Biochemist: The target is the crossover junction endodeoxyribonuclease RusA from Thermincola ferriacetica: MLEKITLIIPGRPVPMVRMTRRGKYVKPRAQQYLDYLNAIAGYCYTVRPRPLLWDNISVDAAVYLPEGRRGDLDNYLKAFLDGLQRGGVFTDDKIVTEARVKIIPCPRGREKAEITIRKIG

The starting binder is this minibinder: SLTPREQVEAGMEELEEEVLRKRRAASGGEEPESSTTYDTELMVDLYKNPKYQRNLEQMVEIDREEGDTDMENAAKNFIAFAKAALAAQ

Predicted structure:
């Protein structure tokens, strides 16, 4: 039985930004964030079964970024959770009972996110 | 009896299982059956199969007809990313 899922999302991870309905349509950072959520959801599309029926999961995320400026750590985690939910990995975020996120330095051009989802119990 | 969605999904699952089995065999069986990695290479391997492409296109239409905007967009995004990655090879 499947108990662990790892998604490897290429490209520079994008942290959550606060959005209004109007801001969502006019600000480049809001659109960049929505595009990243859609990228995560696309990588989720082949995750089986659909939706996942686990009732208790942990999410462990590794954010690969070059040295320098970045967003806040918790906003990366929020982006990953939003993307997973949009991609149908779970429908109720209350089943996520453990979550970890870490930044891993990497060379330019090696940016990615590794998101591991584990069944608990 | 299976709905149209369930029929298309079952066909996709068969192809997905075949690809995953081949990848696990190529890695010497190091990944346990209870663990699966979803990456760009997997997307490309699946998308290269014409039957899988047709199933994806059917799923876009089915998701649209059922009003499931999130899953419709996820399927479209899978197609777009797999196409781009395939073209880059």
């Amino acid at each position: 039985m499947l108990e662990k899922i790892t998604l490897i999302i290429p490209g520079r991870p994008v942290p959550m930004v606060r959005m209004t309905r109007r801001g969502k349509y006019v600000k480049p950072r809001a659109q960049q964030y929505l595009d990243y959520l859609n990228a995560i959801a696309g990588y989720c599309y082949t995750v089986r079964p659909r939706p996942l029926l686990w009732d208790n999961i942990s999410v462990d995320a590794a954010v690969y970024l070059p040295e320098g400026r970045r967003g806040d750590l918790d906003n990366y985690l929020k982006a990953f959770l939003d993307g997973l939910q949009r991609g149908g990995v779970f429908t109720d975020d209350k089943i996520v009972t453990e979550a970890r996120v870490k930044i891993i330095p990497c060379p330019r051009g090696r940016e990615k996110a590794e998101i591991t989802i584990r069944k608990i119990g | 009896s299976l709905t149209p969605r369930e029929q298309v999904e079952a066909g996709m699952e068969e192809l997905e299982e075949e690809v995953l089995r081949k990848r696990r065999a190529a890695s010497g069986g190091e990944e346990p059956e209870s663990s699966t990695t979803y990456d760009t290479e997997l997307m490309v391997d699946l998308y290269k199969n014409p039957k899988y492409q047709r199933n994806l296109e059917q799923m876009v239409e089915i998701d649209r007809e059922e009003g499931d905007t999130d899953m419709e967009n996820a399927a479209k995004n899978f197609i777009a990313f797999a196409k781009a990655a395939l073209a880059a090879q």

Structural biologist: Every structure and binding outcome here is a computational prediction, and none comes from an assay.

Biochemist: Is the binder mutation E13D expected to enhance or reduce affinity?

Structural biologist: To reduce it greatly. In helix 1, E13 rests against target R48, and the shorter aspartate forms a salt bridge with it. However, binder M71 loses target R50 and binder F78 loses target Y45, which may outweigh the new charge pair.

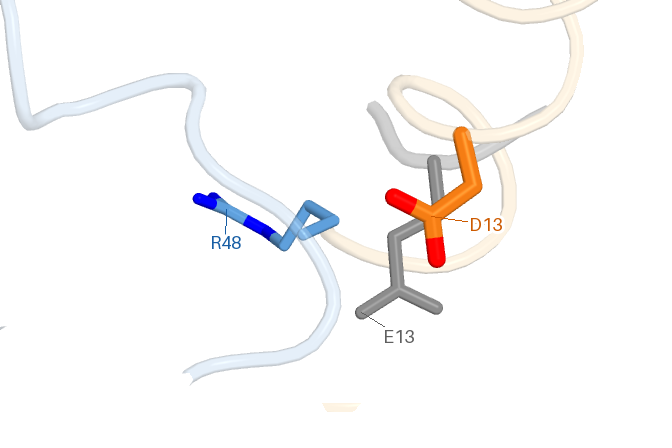
E13D beside target R48, with the old side chain gray, the new one orange and target residues blue. Each close-up shows one of several predicted models, with close polar atoms joined by dashes; the text goes by what most predictions agree on, which may be fewer bonds.

Biochemist: Is F78E predicted to bind more strongly or more weakly than the baseline?

Structural biologist: Far more weakly. F78, in helix 4, lies against target Y45 and T46; with glutamate, no reliable complex emerges. Replacing a greasy ring with a charge probably suits that surface poorly.

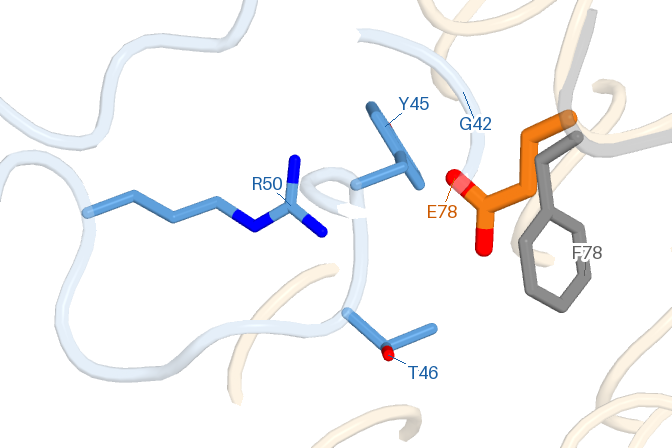
F78E overlaid on the baseline pose, near target Y45 and T46.

Biochemist: Say whether Y38F with F78Y raises predicted binding.

Structural biologist: It doesn't; it lowers it sharply, leaving the docking uncertain. Binder Y38, on the strand, contacts target I5, L7, T46 and V47, and its backbone hydrogen-bonds to target T6 and I8. One ring loses a hydroxyl while the other gains one, and this round can't separate their effects.

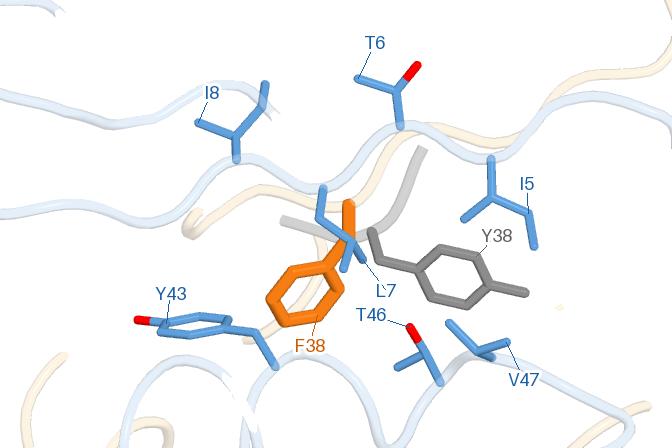
Y38F among target I5, L7, T46 and V47.

Biochemist: Y52D: good or bad for predicted binding?

Structural biologist: Very bad; the binder has no dependable placement. Y52, in helix 3, only grazes target T46, so its contacts don't explain this. The ring may support the binder's own fold.

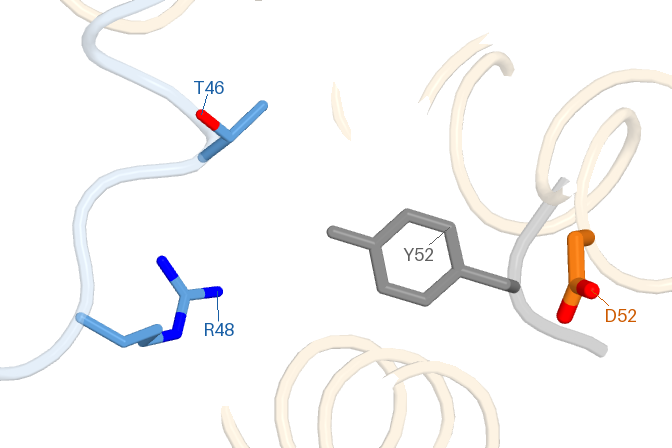
Y52D near target T46 and R48.

Biochemist: Would ordering A74E be expected to give me a better binder?

Structural biologist: No, a much worse one, with no convincing complex. A74, in helix 4, sits against target A41. Two alanines meeting suggests a tight fit, with little room for a long, charged side chain.

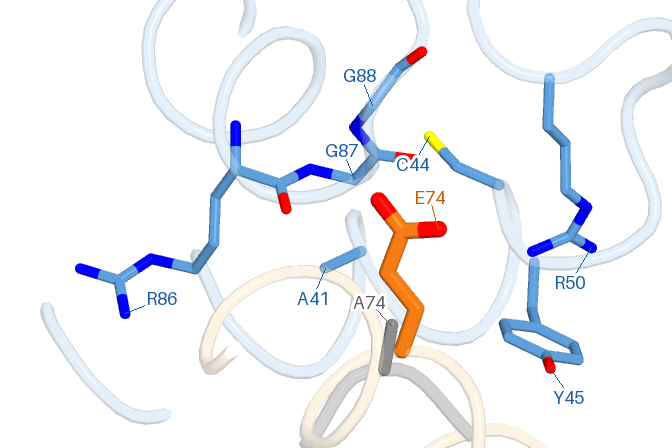
A74E overlaid on the baseline pose, near target A41 and Y45.

Biochemist: Is D63I with F78T expected to enhance or reduce affinity?

Structural biologist: To reduce it substantially. In helix 3, D63 brushes target Y45, while isoleucine finds no lasting contact. Threonine at 78 only skims that tyrosine, where phenylalanine covered it and target T46. The binder shifts, its D39 leaving target I8 and its M71 leaving target R50. Losing the ring plausibly matters, though neither mutation is isolated.

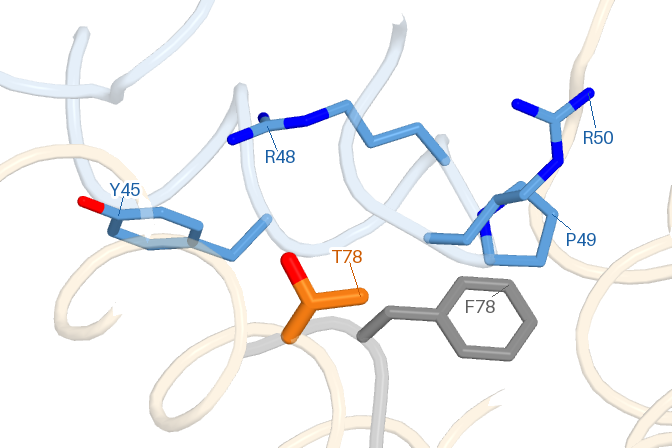
F78T near target Y45, with the old binder overlaid on the new pose.

Biochemist: Does D39V make a stronger or a weaker binder in the predictions?

Structural biologist: A much weaker one, without a trustworthy binding mode. D39, in the loop after the strand, leans on target I8. Valine might seem a natural partner for isoleucine, but aspartate may be needed to shape the start of helix 2.

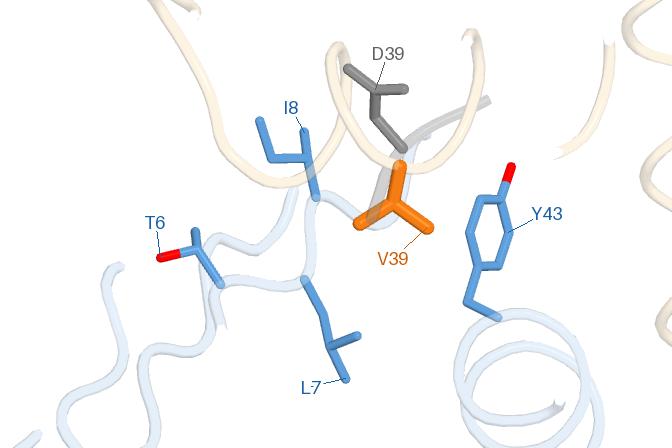
D39V overlaid on the baseline pose, near target I8 and Y43.

Biochemist: Say whether Y38G raises predicted binding.

Structural biologist: It doesn't; it lowers it steeply, and the docking becomes unreliable. Glycine removes the ring that meets target I5, L7, T46 and V47, and its flexibility probably loosens the strand pairing too.

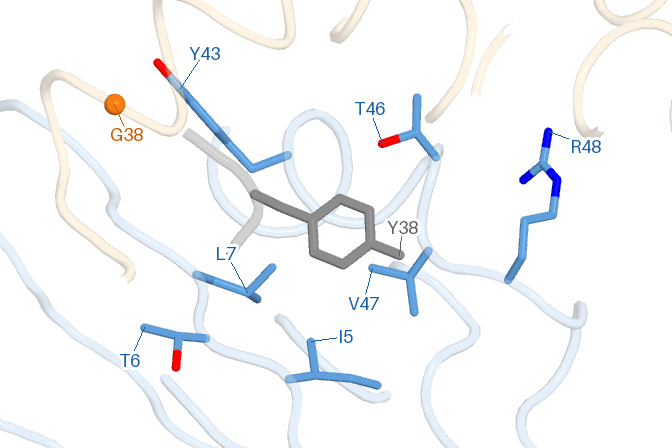
Y38G overlaid on the baseline pose, near target I5, L7, T46 and V47.

Biochemist: S34T with M43L: good or bad for predicted binding?

Structural biologist: Good; modelled affinity rises, and this becomes the baseline. Just before the strand, threonine keeps serine's backbone hydrogen bonds to target E3 and K4 and its contact with E3, and also reaches target M1. In helix 2, leucine meets target Y43 as methionine did.

Binder M12 and E16 pick up target Y45 and T46, respectively. Binder T37 loses target T6, binder M71 loses target R50, and binder N77 loses its hydrogen bond to target N38. Threonine's preference for extended backbones or leucine's lower flexibility could help, but the credit belongs to the pair.

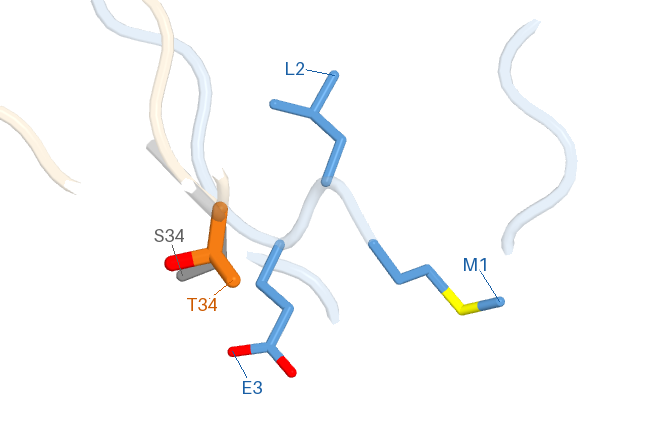
S34T beside target M1, L2 and E3.

Biochemist: Would ordering T34Y with A75I be expected to give me a better binder?

Structural biologist: No, a far worse one that has no clear docking position. Binder T34 adjoins target M1 and E3, while A75, in helix 4, touches target Y45. Both replacements add bulk, so crowding at either site is possible.

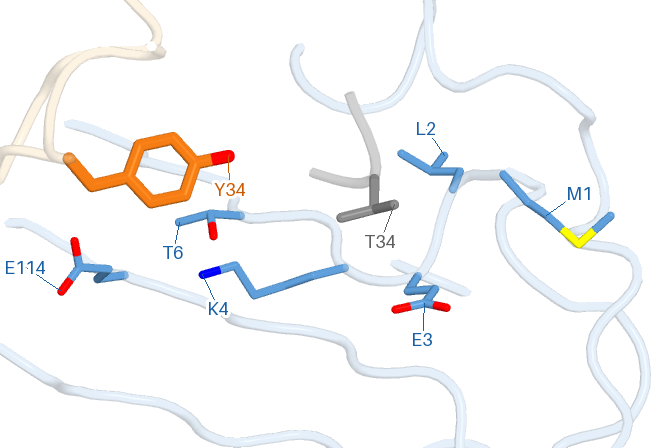
T34Y overlaid on the baseline pose, near target M1, E3 and K4.

Biochemist: Is A74I expected to enhance or reduce affinity?

Structural biologist: To reduce it. Binder A74 now touches target A41 and Y45. Isoleucine keeps both and adds target G87, but binder D70 loses its packing and salt bridge with target R86. Taken with A74E, this suggests that the site prefers something small.

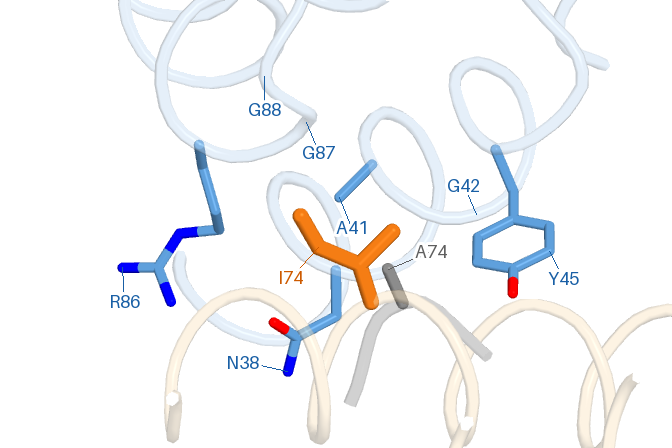
A74I among target A41, Y45, R86 and G87.

Biochemist: Is L43T predicted to bind more strongly or more weakly than the baseline?

Structural biologist: Much more weakly, with no credible complex. Binder methionine and leucine both reach the ring of target Y43. Threonine is shorter, more polar and less suited to helices, any of which could undermine that contact.

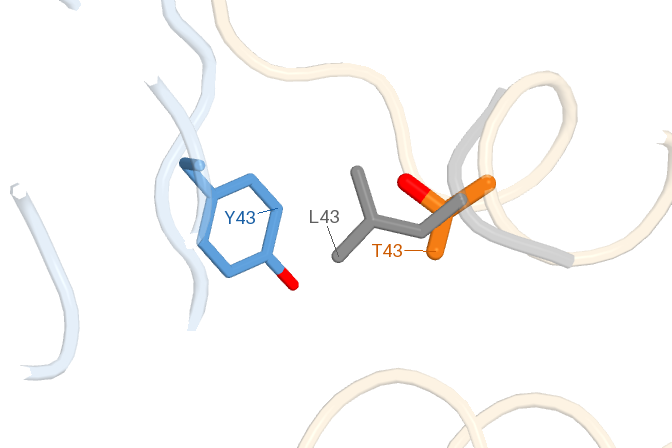
L43T overlaid on the baseline pose, beside target Y43.

Biochemist: Say whether S35W raises predicted binding.

Structural biologist: It doesn't; it lowers it drastically, and the binder's position is unresolved. S35 lies against target K4, between binder residues that hydrogen-bond to the target's backbone. A large ring may obstruct that pairing.

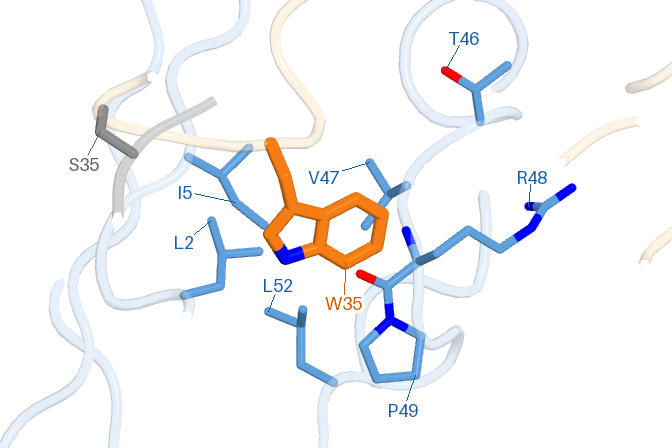
S35W overlaid on the baseline pose, near target L2, I5 and V47.

Biochemist: S35E with F78Y: good or bad for predicted binding?

Structural biologist: Neither, really; it holds about steady, so the baseline stays. Glutamate keeps the contact with target K4 and adds a salt bridge. Tyrosine retains target Y45 and T46 and adds G42, while binder M71 gains target R50 and G87. Extra contacts bring no net benefit here. Tyrosine at 78 seems tolerable, which casts suspicion on Y38F in the earlier pair, although the background differs.

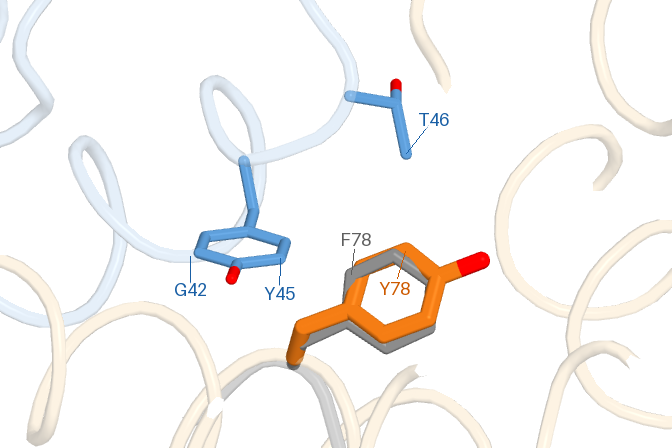
F78Y against target G42, Y45 and T46.

Biochemist: Would ordering D39Q be expected to give me a better binder?

Structural biologist: No, a much worse one, with doubtful docking. Binder D39 now makes only glancing contact with target I8 and Y43, too little to explain the drop. Since valine also fares badly, I suspect a structural role for aspartate.

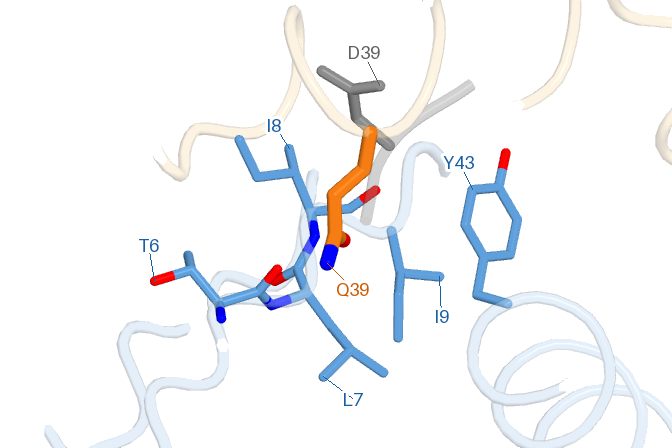
D39Q overlaid on the baseline pose, near target I8 and Y43.

Biochemist: Is Y38S with T40M expected to enhance or reduce affinity?

Structural biologist: To reduce it severely; no reliable arrangement appears. Serine gives up the ring lying against target I5, T46 and V47. At the start of helix 2, methionine removes the hydroxyl of T40, a residue that hydrogen-bonds to target Y43. Y38G suggests the first loss could suffice, so the cost of T40M is unknown.

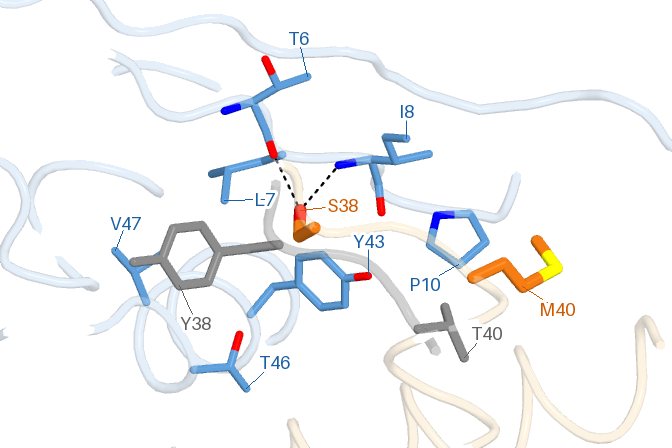
Y38S and T40M near target L7, Y43, T46 and V47.

Biochemist: Does D70N with A75V make a stronger or a weaker binder in the predictions?

Structural biologist: A weaker one. In helix 4, D70 packs and forms a salt bridge with target R86, whereas neutral asparagine offers only a hydrogen bond. Valine at 75 still meets target Y45, but binder A74 loses it, and binder F78 gains target G42. Lost charge, added bulk or both could be responsible.

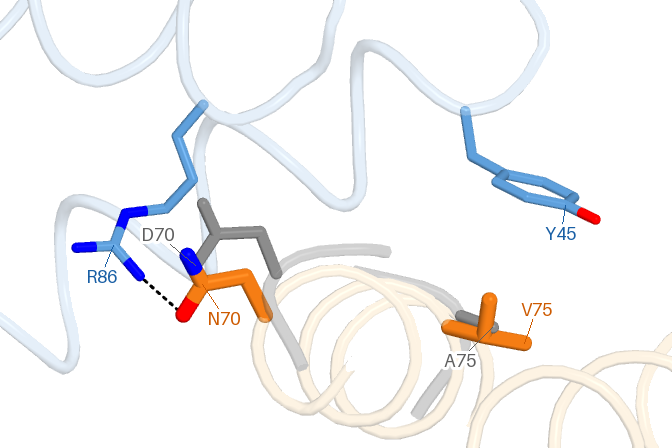
D70N and A75V with target R86 and Y45.

Biochemist: Say whether S35Y with N73D raises predicted binding.

Structural biologist: It doesn't; it lowers it greatly, leaving no well-defined complex. Tyrosine puts a ring beside target K4, and aspartate adds charge in helix 4, where N73 just brushes target N38. The resemblance to S35W points toward the ring, without clearing N73D.

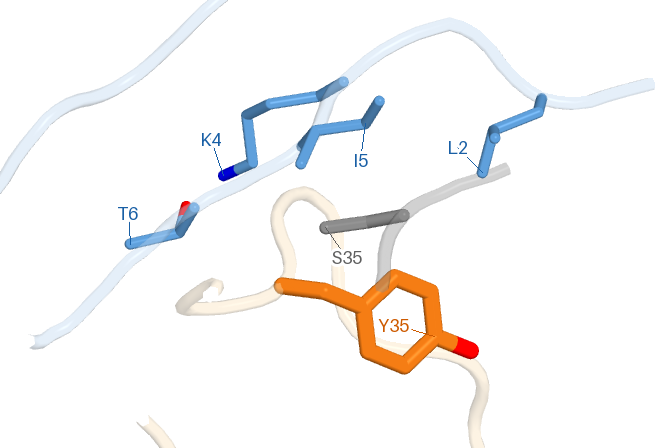
S35Y overlaid on the baseline pose, near target L2, K4 and I5.

Biochemist: N77S: good or bad for predicted binding?

Structural biologist: Good; modelled affinity rises, and the mutation is kept. In helix 4, the baseline's N77 simply rests against target N38. Serine preserves that contact and restores a hydrogen bond to that residue's backbone, perhaps because its shorter side chain fits the spacing better.

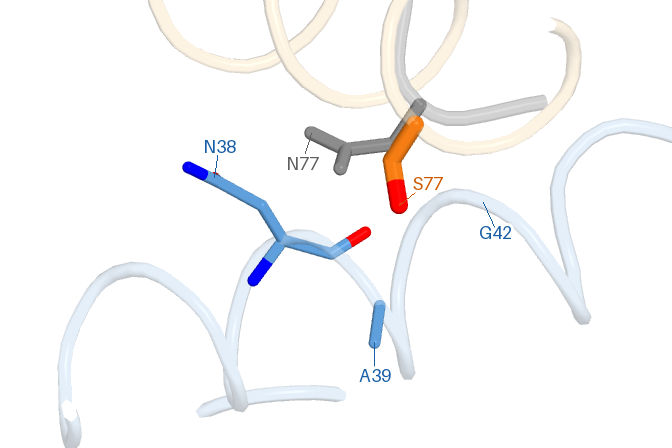
N77S beside target N38, A39 and G42.

Biochemist: Which design comes out best overall?

Structural biologist: The one carrying S34T, M43L and N77S, which has a confidently modelled interface and is predicted to bind far better than the start: SLTPREQVEAGMEELEEEVLRKRRAASGGEEPETSTTYDTELLVDLYKNPKYQRNLEQMVEIDREEGDTDMENAAKSFIAFAKAALAAQ

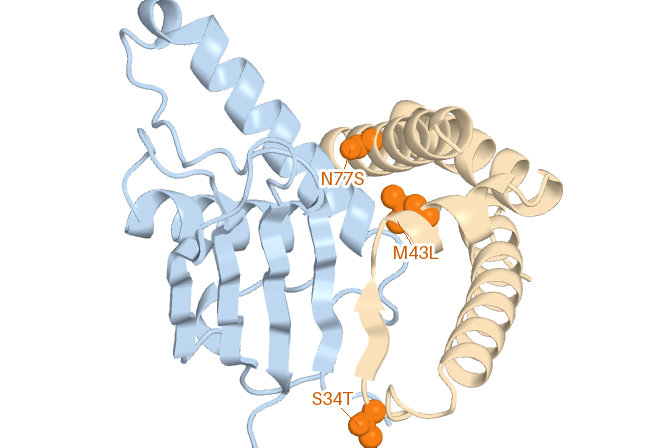
The final complex, with the target pale blue, the binder pale orange and side chains that differ from the start as orange spheres.

Biochemist: What does this target want from a binder?

Structural biologist: The predictions favor backbone pairing from binder T34, T36 and Y38 to target E3, K4, T6 and I8, with the Y38 ring against target I5, L7, T46 and V47. They favor a hydrophobic residue such as leucine at binder 43 against target Y43, and an aromatic at binder 78 against target Y45 and T46. Helix 4 does best with alanines at 74 and 75, serine at 77 for the backbone of target N38, and aspartate at 70 for target R86. Binder E16, T40 and F81 also contribute contacts, to target R48, Y43 and A39 respectively.

The predictions argue against large rings at binder 35, bulk at 74, an acid at 78, and shrinking 38 or 43. They also favor keeping binder E13, D39 and Y52, whose importance is easy to miss from target contacts alone.